# Editing a minibinder against a bacterial HPr domain-containing protein

The target is a bacterial HPr domain-containing protein.

Target sequence: MKEKIIVVLNKMGLHARPTAMLVQITNGYQSTVKILKDDFEVDAKSIMGIMTLAAGQGSKLNFVADGPDENEVLVAIENFFKSQFGE

Starting binder sequence: SEVVRALERLFLRVLKELVEEIPDEAEVRKAGRQLISEFLRAIGVKSPEARRMFEELLEELIRERNQ

Backbone model:
Amino acid sequence: MKEKIIVVLNKMGLHARPTAMLVQITNGYQSTVKILKDDFEVDAKSIMGIMTLAAGQGSKLNFVADGPDENEVLVAIENFFKSQFGE
Amino acid sequence: SEVVRALERLFLRVLKELVEEIPDEAEVRKAGRQLISEFLRAIGVKSPEARRMFEELLEELIRERNQ
């Protein structure tokens, strides 16, 4: 099990398009992935779950990955957020 | 129920946002179908008829965007 704190840099936050893109990434890995924000926990493979976080710019998200590719999925997530969702 | 109605409102809002924000039709259909599955599972509905109804709604939203 590995975890990483990632800060949302995009001005529009984690809105529907980047949420769908994030789920497309996490669905490509075998590991379970959870997001912890302000004592809420959601499945990072769930579009509705992620949208309930209402993660705006500056939000600190703790991604928790557990599985055979846990390091790889965290790297992919970090790179996605660094690119500001390709926006 | 109050929970089911809240989930329905969230579902509809997210579905409309996906259609508005994702220009590629194949990508929005993929995301939209997953969202439909998540919603139906959350409210305990396994009806193929209900799934078809929401998939038709997705297609209608895509058509309206293209107008």
């Amino acid at each position: 099990m590995k975890e990483k704190i990632i800060v949302v840099l995009n001005k529009m936050g984690l809105h529907a398009r980047p949420t769908a893109m994030l789920v497309q990434i996490t669905n490509g890995y075998q590991s379970t992935v959870k997001i912890l924000k302000d004592d809420f926990e959601v499945d990072a493979k769930s579009i509705m779950g992620i949208m309930t976080l209402a993660a705006g710019q500056g939000s600190k998200l703790n991604f928790v990955a557990d599985g055979p590719d846990e390091n790889e999925v965290l790297v992919a997530i970090e790179n996605f957020f660094k690119s500001q969702f390709g926006e | 129920s109050e929970v089911v109605r809240a989930l329905e409102r969230l579902f509809l809002r997210v579905l409309k946002e996906l259609v508005e924000e994702i220009p590629d039709e194949a990508e929005v259909r993929k995301a939209g179908r997953q969202l439909i599955s998540e919603f139906l599972r959350a409210i305990g509905v396994k009806s193929p008829e209900a799934r078809r109804m929401f998939e038709e709604l997705l297609e209608e939203l895509i058509r309206e965007r293209n107008q």

Every structure and effect described here comes from computer prediction, not measurement.

## Trial 1

Q: In the starting binder, L7 in helix 1 grazes target M48, loop residue I22 rests against target R17, and E38 in helix 2 hydrogen-bonds to target S46 and the backbone of I47 and M48. Is there any binding benefit from L7M + I22W + E38Y?

A: None. It's a large predicted liability, and the binder can't be placed reliably. Losing the glutamate's hydrogen bonds may matter, but the edits can't be judged separately.

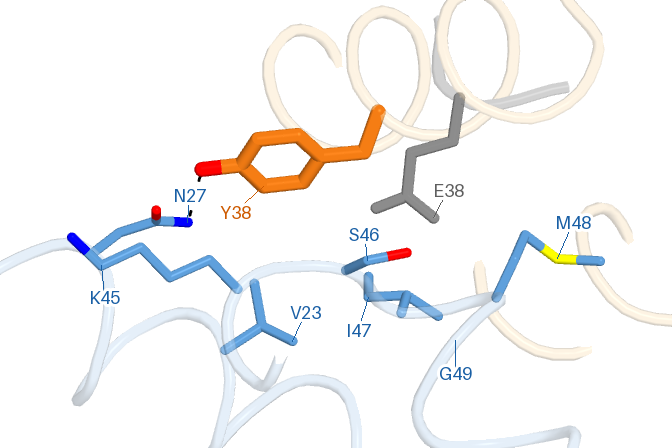
Binder edit E38Y near target S46, I47 and M48, with the old side chain gray, the new one orange and target residues blue. In every panel, a dashed line is a polar contact in that particular model; only those that persist from model to model count as bonds in the text.

## Trial 2

Q: Binder E21, in helix 1, hydrogen-bonds to target H15 and the backbone of A16 and R17. Will the target be bound less tightly after E21S?

A: Yes, far less tightly, the prediction says. Serine only brushes target R17, and a new contact between binder E17 and target A16 doesn't compensate. A carboxylate suits the exposed backbone NH groups at the start of a helix, and serine probably lacks the reach and charge to replace it.

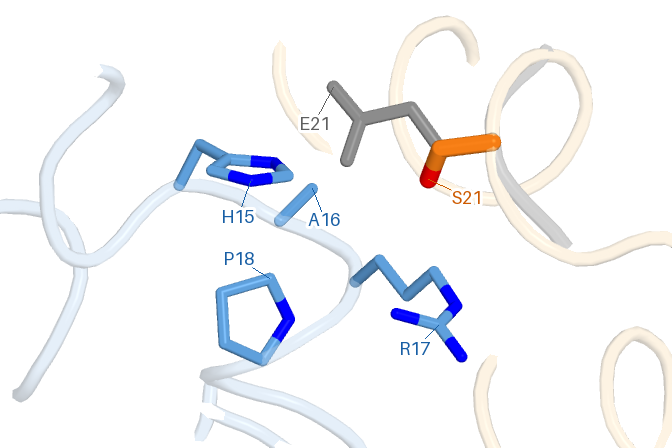
Binder edit E21S beside target H15, A16 and R17.

## Trial 3

Q: Binder L7 skims target M48, binder V14 in helix 1 touches target M51, and binder L35 in helix 2 sits against target I47 and M48. What is the net effect on binding of L7Y + V14L + L35W?

A: A large net loss is predicted, with no dependable bound arrangement. Every replacement is bigger, so together they may overcrowd this hydrophobic patch.

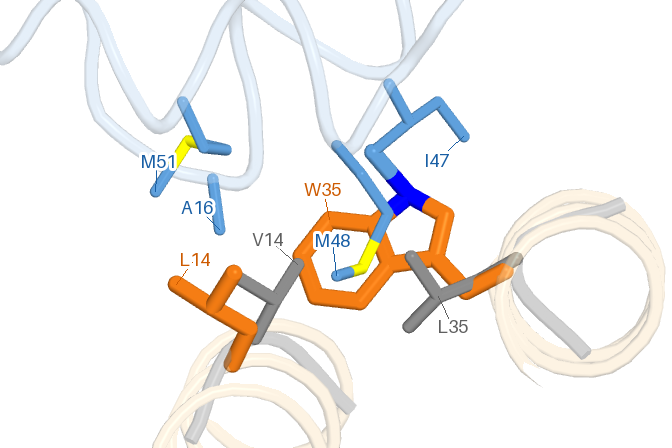
Binder edits L35W and V14L near target I47, M48 and M51.

## Trial 4

Q: Binder L10, in helix 1, leans on target M48. Does L10F leave the target bound more firmly?

A: Yes, more firmly in the prediction. Phenylalanine keeps target M48 and also reaches M51 and T52. Its broad ring likely covers more nonpolar surface, and flexible methionines tend to fit well around aromatics. This variant becomes the current lead.

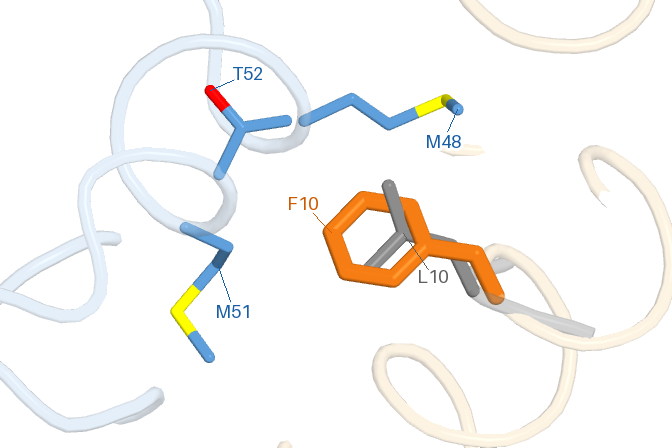
Binder edit L10F with target M48, M51 and T52.

## Trial 5

Q: Binder E17, in helix 1, lightly touches target A16 and M51, binder I22 meets target R17, and binder E38 bonds to target S46 through M48. How does E17Q + I22V + E38Q stack up against the current lead?

A: Far behind it on predicted binding, and no convincing complex emerges. Glutamine keeps glutamate's shape without its charge, which could matter at binder position 38, though the other edits may contribute.

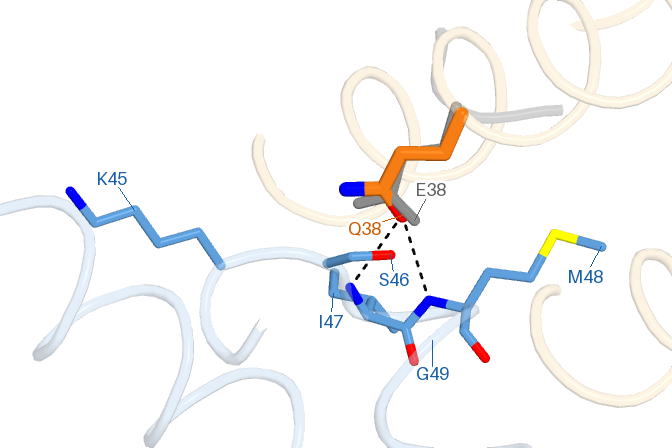
Binder edit E38Q beside target S46, I47 and M48.

## Trial 6

Q: Binder V14 nestles against target M51. Does the V14A variant bind less or more avidly than the current lead?

A: Less avidly, as modelled. Alanine still contacts target M51, but it probably fills the space less completely than branched valine.

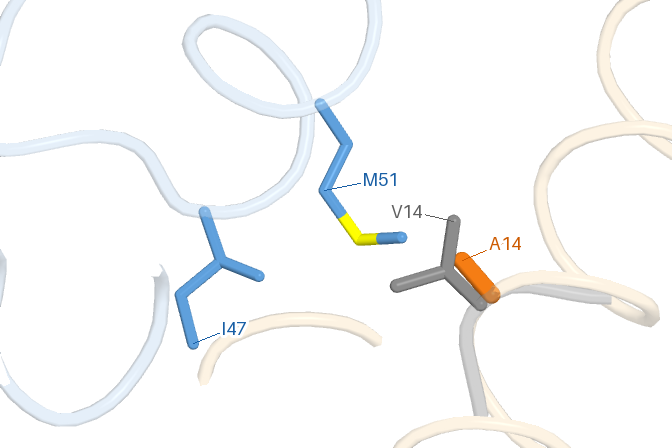
Binder edit V14A with target I47 and M51.

## Trial 7

Q: Binder E38 hydrogen-bonds to target S46 and the neighboring backbone. Is there any binding benefit from E38H?

A: None. It's a severe predicted liability, and this edit alone leaves the binder's placement uncertain. Target I47 and M48 begin a helix, and a mostly neutral histidine ring likely can't engage their backbone NH groups as a carboxylate does.

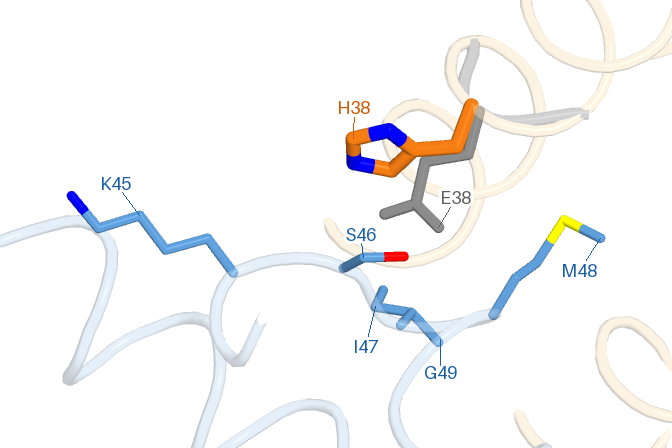
Binder edit E38H, laid onto the earlier design's pose, near target S46, I47 and M48.

## Trial 8

Q: Besides forming hydrogen bonds, binder E38 presses against target S46 and I47. Will the target be bound less tightly after E38M?

A: Yes, predicted binding is far weaker, with no trustworthy pose to inspect. Methionine is long and flexible but a poor hydrogen-bond partner, which suggests that filling this space isn't enough.

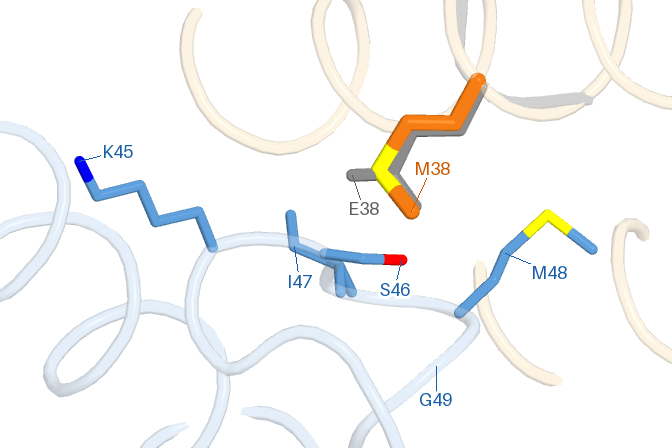
Binder edit E38M, overlaid on the earlier design's pose, beside target S46, I47 and M48.

## Trial 9

Q: Binder E25 and R33 in helix 2, and K46 in a loop, make no lasting contact with the target. What is the net effect of E25D + R33K + K46N?

A: A net gain in predicted binding. The new residues don't settle against the target either, so contacts don't explain the gain. All three edits join the current lead.

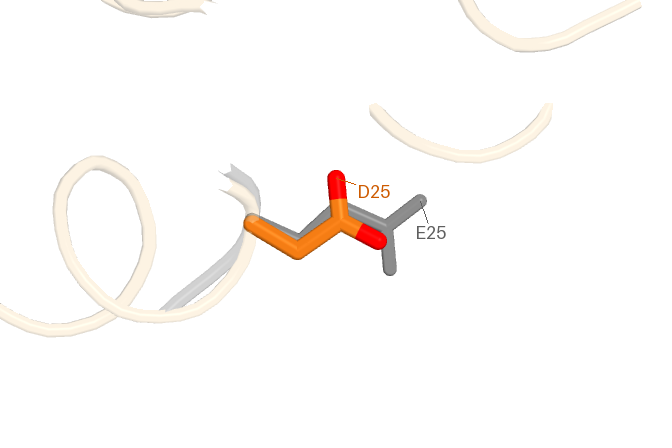
Binder edit E25D, with no target residue close enough to draw.

## Trial 10

Q: Binder L7 grazes target M48, binder F10 covers target M48, M51 and T52, and binder A31 in helix 2 just reaches target A20 and I47. Does L7G + F10R + A31I hold the target more firmly than the current lead does?

A: No, far less firmly by prediction. Binder G7 loses touch, and R10 retains only target M48. Binder I31 now lies against target A20, Q24 and I47, and binder V14 picks up target M48. Trading an aromatic ring for a charge may outweigh those additions, and glycine may also loosen helix 1.

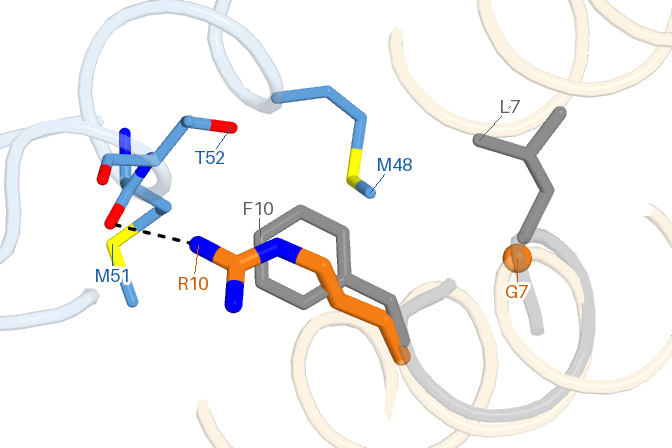
Binder edits F10R and L7G near target M48, M51 and T52.

## Trial 11

Q: Binder L57, in helix 3, has no regular partner on the target. How does L57E stack up against the current lead?

A: Ahead of it on predicted binding, so L57E is carried forward. Glutamate finds no regular partner either. An indirect effect through charge or helix positioning is possible, but the contacts offer no explanation.

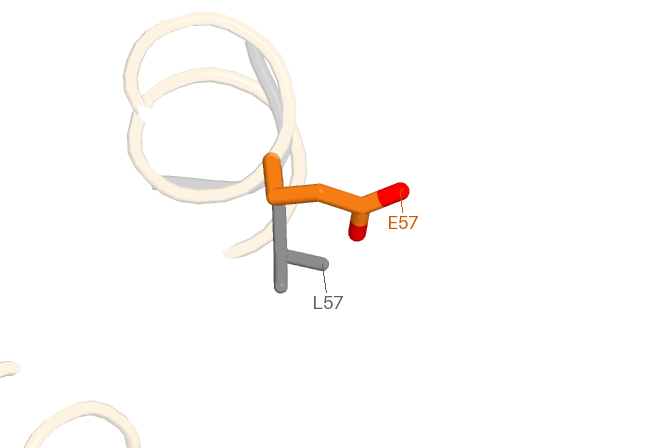
Binder edit L57E, with no target residue near enough to show.

## Trial 12

Q: Binder D25 in helix 2 and A50 in helix 3 lie off the interface, while E38 bonds to target S46 through M48. Does D25E + E38D + A50V bind less or more avidly than the current lead?

A: Much less avidly, as computed. Binder D38 still touches target S46 and bonds to the I47 backbone, but the hydrogen bonds to S46 and the M48 backbone vanish. Binder Q34 loses its bond to the target K45 backbone, while binder F11 and F39 gain contact with target M48. Aspartate may be too short despite its matching charge, though it isn't tested alone.

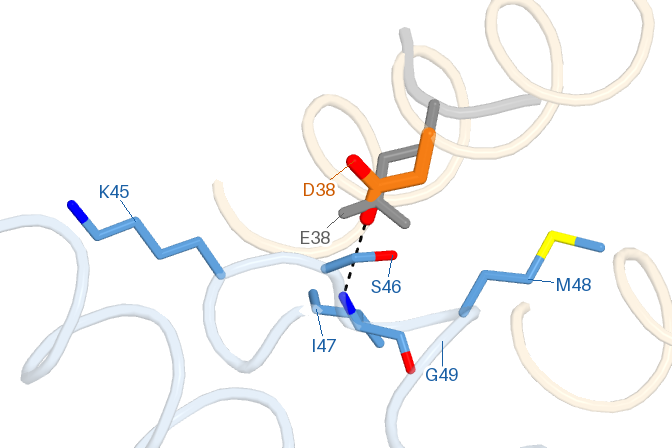
Binder edit E38D with target K45, S46, I47 and M48.

## Trial 13

Q: Binder V3 in helix 1, G44 in a loop and F54 in helix 3 have no sustained target contact. Is there any binding benefit from V3I + G44K + F54R?

A: None. The combination is a predicted liability. The replacements also stay off the interface, so contacts don't account for the loss.

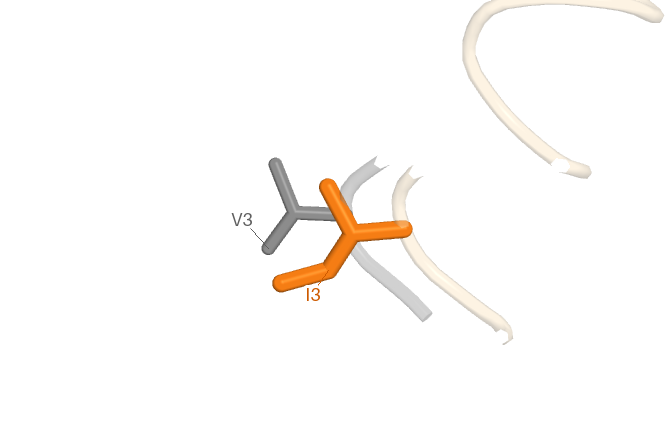
Binder edit V3I, with no target residue within drawing range.

## Trial 14

Q: Binder F10 covers target M48, M51 and T52, binder E21 bonds to target H15 through R17, and binder I22 rests on target R17. Will the target be bound less tightly after F10D + E21D + I22E?

A: Yes, far less tightly in the prediction. Binder D21 keeps the hydrogen bonds, binder E22 forms a salt bridge with target R17, and binder F11 gains contact with target M48. However, binder D10 scarcely reaches target M48, and binder L18 loses target A16. The lost hydrophobic packing plausibly costs more than the salt bridge returns, though no single edit can be blamed.

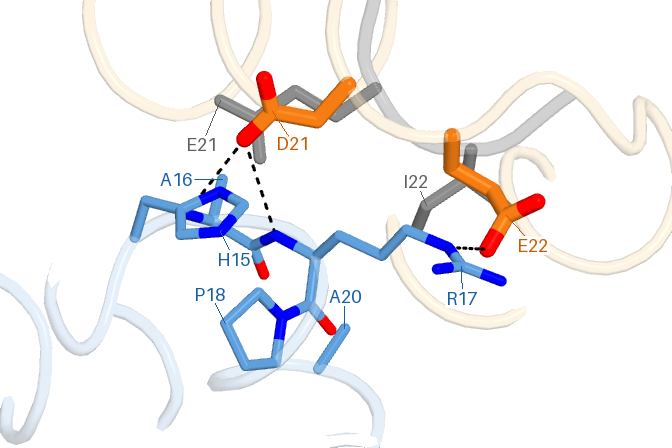
Binder edits E21D and I22E beside target H15, A16 and R17.

## Trial 15

Q: Binder loop residue G44 and helix 3 residues M53 and F54 don't consistently touch the target. What is the net effect of G44K + M53R + F54R?

A: A net gain in predicted binding, and all three edits enter the current lead. No lasting contact from the new residues explains it. Trial 13 shares G44K + F54R, so the difference lies in adding M53R, omitting V3I, or both.

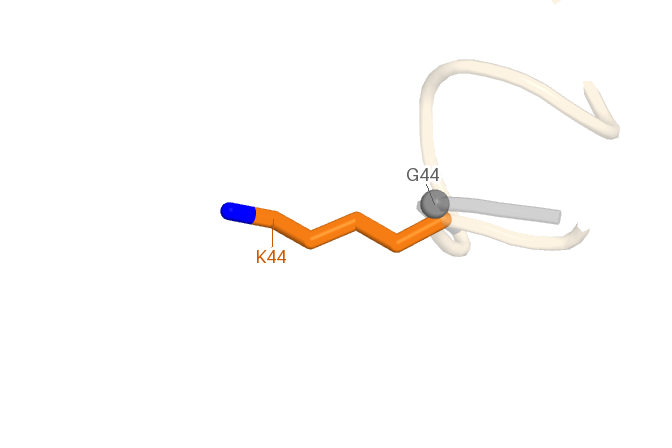
Binder edit G44K, with no target residue close enough to appear.

## Trial 16

Q: Binder F10 sits on target M48, M51 and T52, while binder E21 and E38 hydrogen-bond around target H15 and S46, respectively. Does F10S + E21T + E38I leave the target bound more firmly than the current lead does?

A: No, far less firmly as modelled, and the binder has no well-defined placement. Removing the aromatic ring and both carboxylates probably strips away its main anchors together.

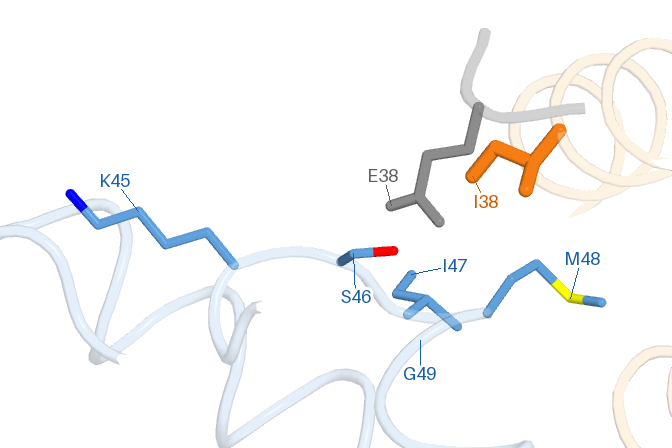
Binder edit E38I near target S46, I47 and M48.

## Trial 17

Q: Binder V14 contacts target M51. How does V14T stack up against the current lead?

A: Roughly level on predicted binding, so the current lead keeps valine. Threonine only brushes target I47 and M51. It shares the branched shape that alanine lacks, suggesting that size and shape matter more here than strict hydrophobicity.

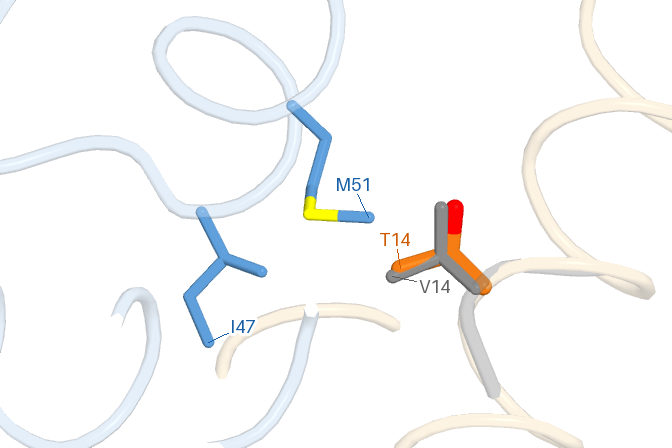
Binder edit V14T with target I47 and M51.

## The best design

The best design comes from trial 15 and carries L10F + E25D + R33K + G44K + K46N + M53R + F54R + L57E. Its predicted binding is far better than the starting binder's, and its interface is modelled with confidence.

Final binder sequence: SEVVRALERFFLRVLKELVEEIPDDAEVRKAGKQLISEFLRAIKVNSPEARRRREEELEELIRERNQ

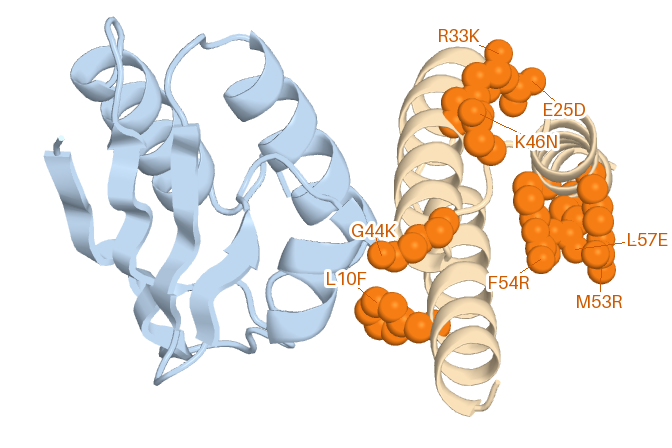
The whole final complex, with the target pale blue, the binder pale orange and side chains that differ from the start as orange spheres.

## What this target wants from a binder

The predictions favor a hydrophobic center flanked by glutamates. Binder E21 engages target H15 and the backbone of A16 and R17, while binder E38 engages target S46 and the backbone of I47 and M48. Every variant that replaces either glutamate fares far worse, including the single edits E21S, E38H and E38M. Aspartate preserves the hydrogen bonds at position 21 but only some at 38, and is tested only alongside other edits.

In the center, the predictions favor phenylalanine at binder position 10, against target M48, M51 and T52, and a small branched residue, valine or threonine, at binder position 14. Nonpolar binder residues complete the packing: L18 on target A16, I22 on target R17, and L35 on target I47 and M48. Binder Q34 adds hydrogen bonds to target N27 and the K45 backbone. None of these supporting positions is edited alone, so their preferences are less certain.

The computed results argue against removing either glutamate or shrinking binder position 14 to alanine. More tentatively, they argue against a charge at position 10 or enlarging several central residues at once. Edits away from the interface can raise or lower predicted binding, so they are worth exploring with the anchors left in place.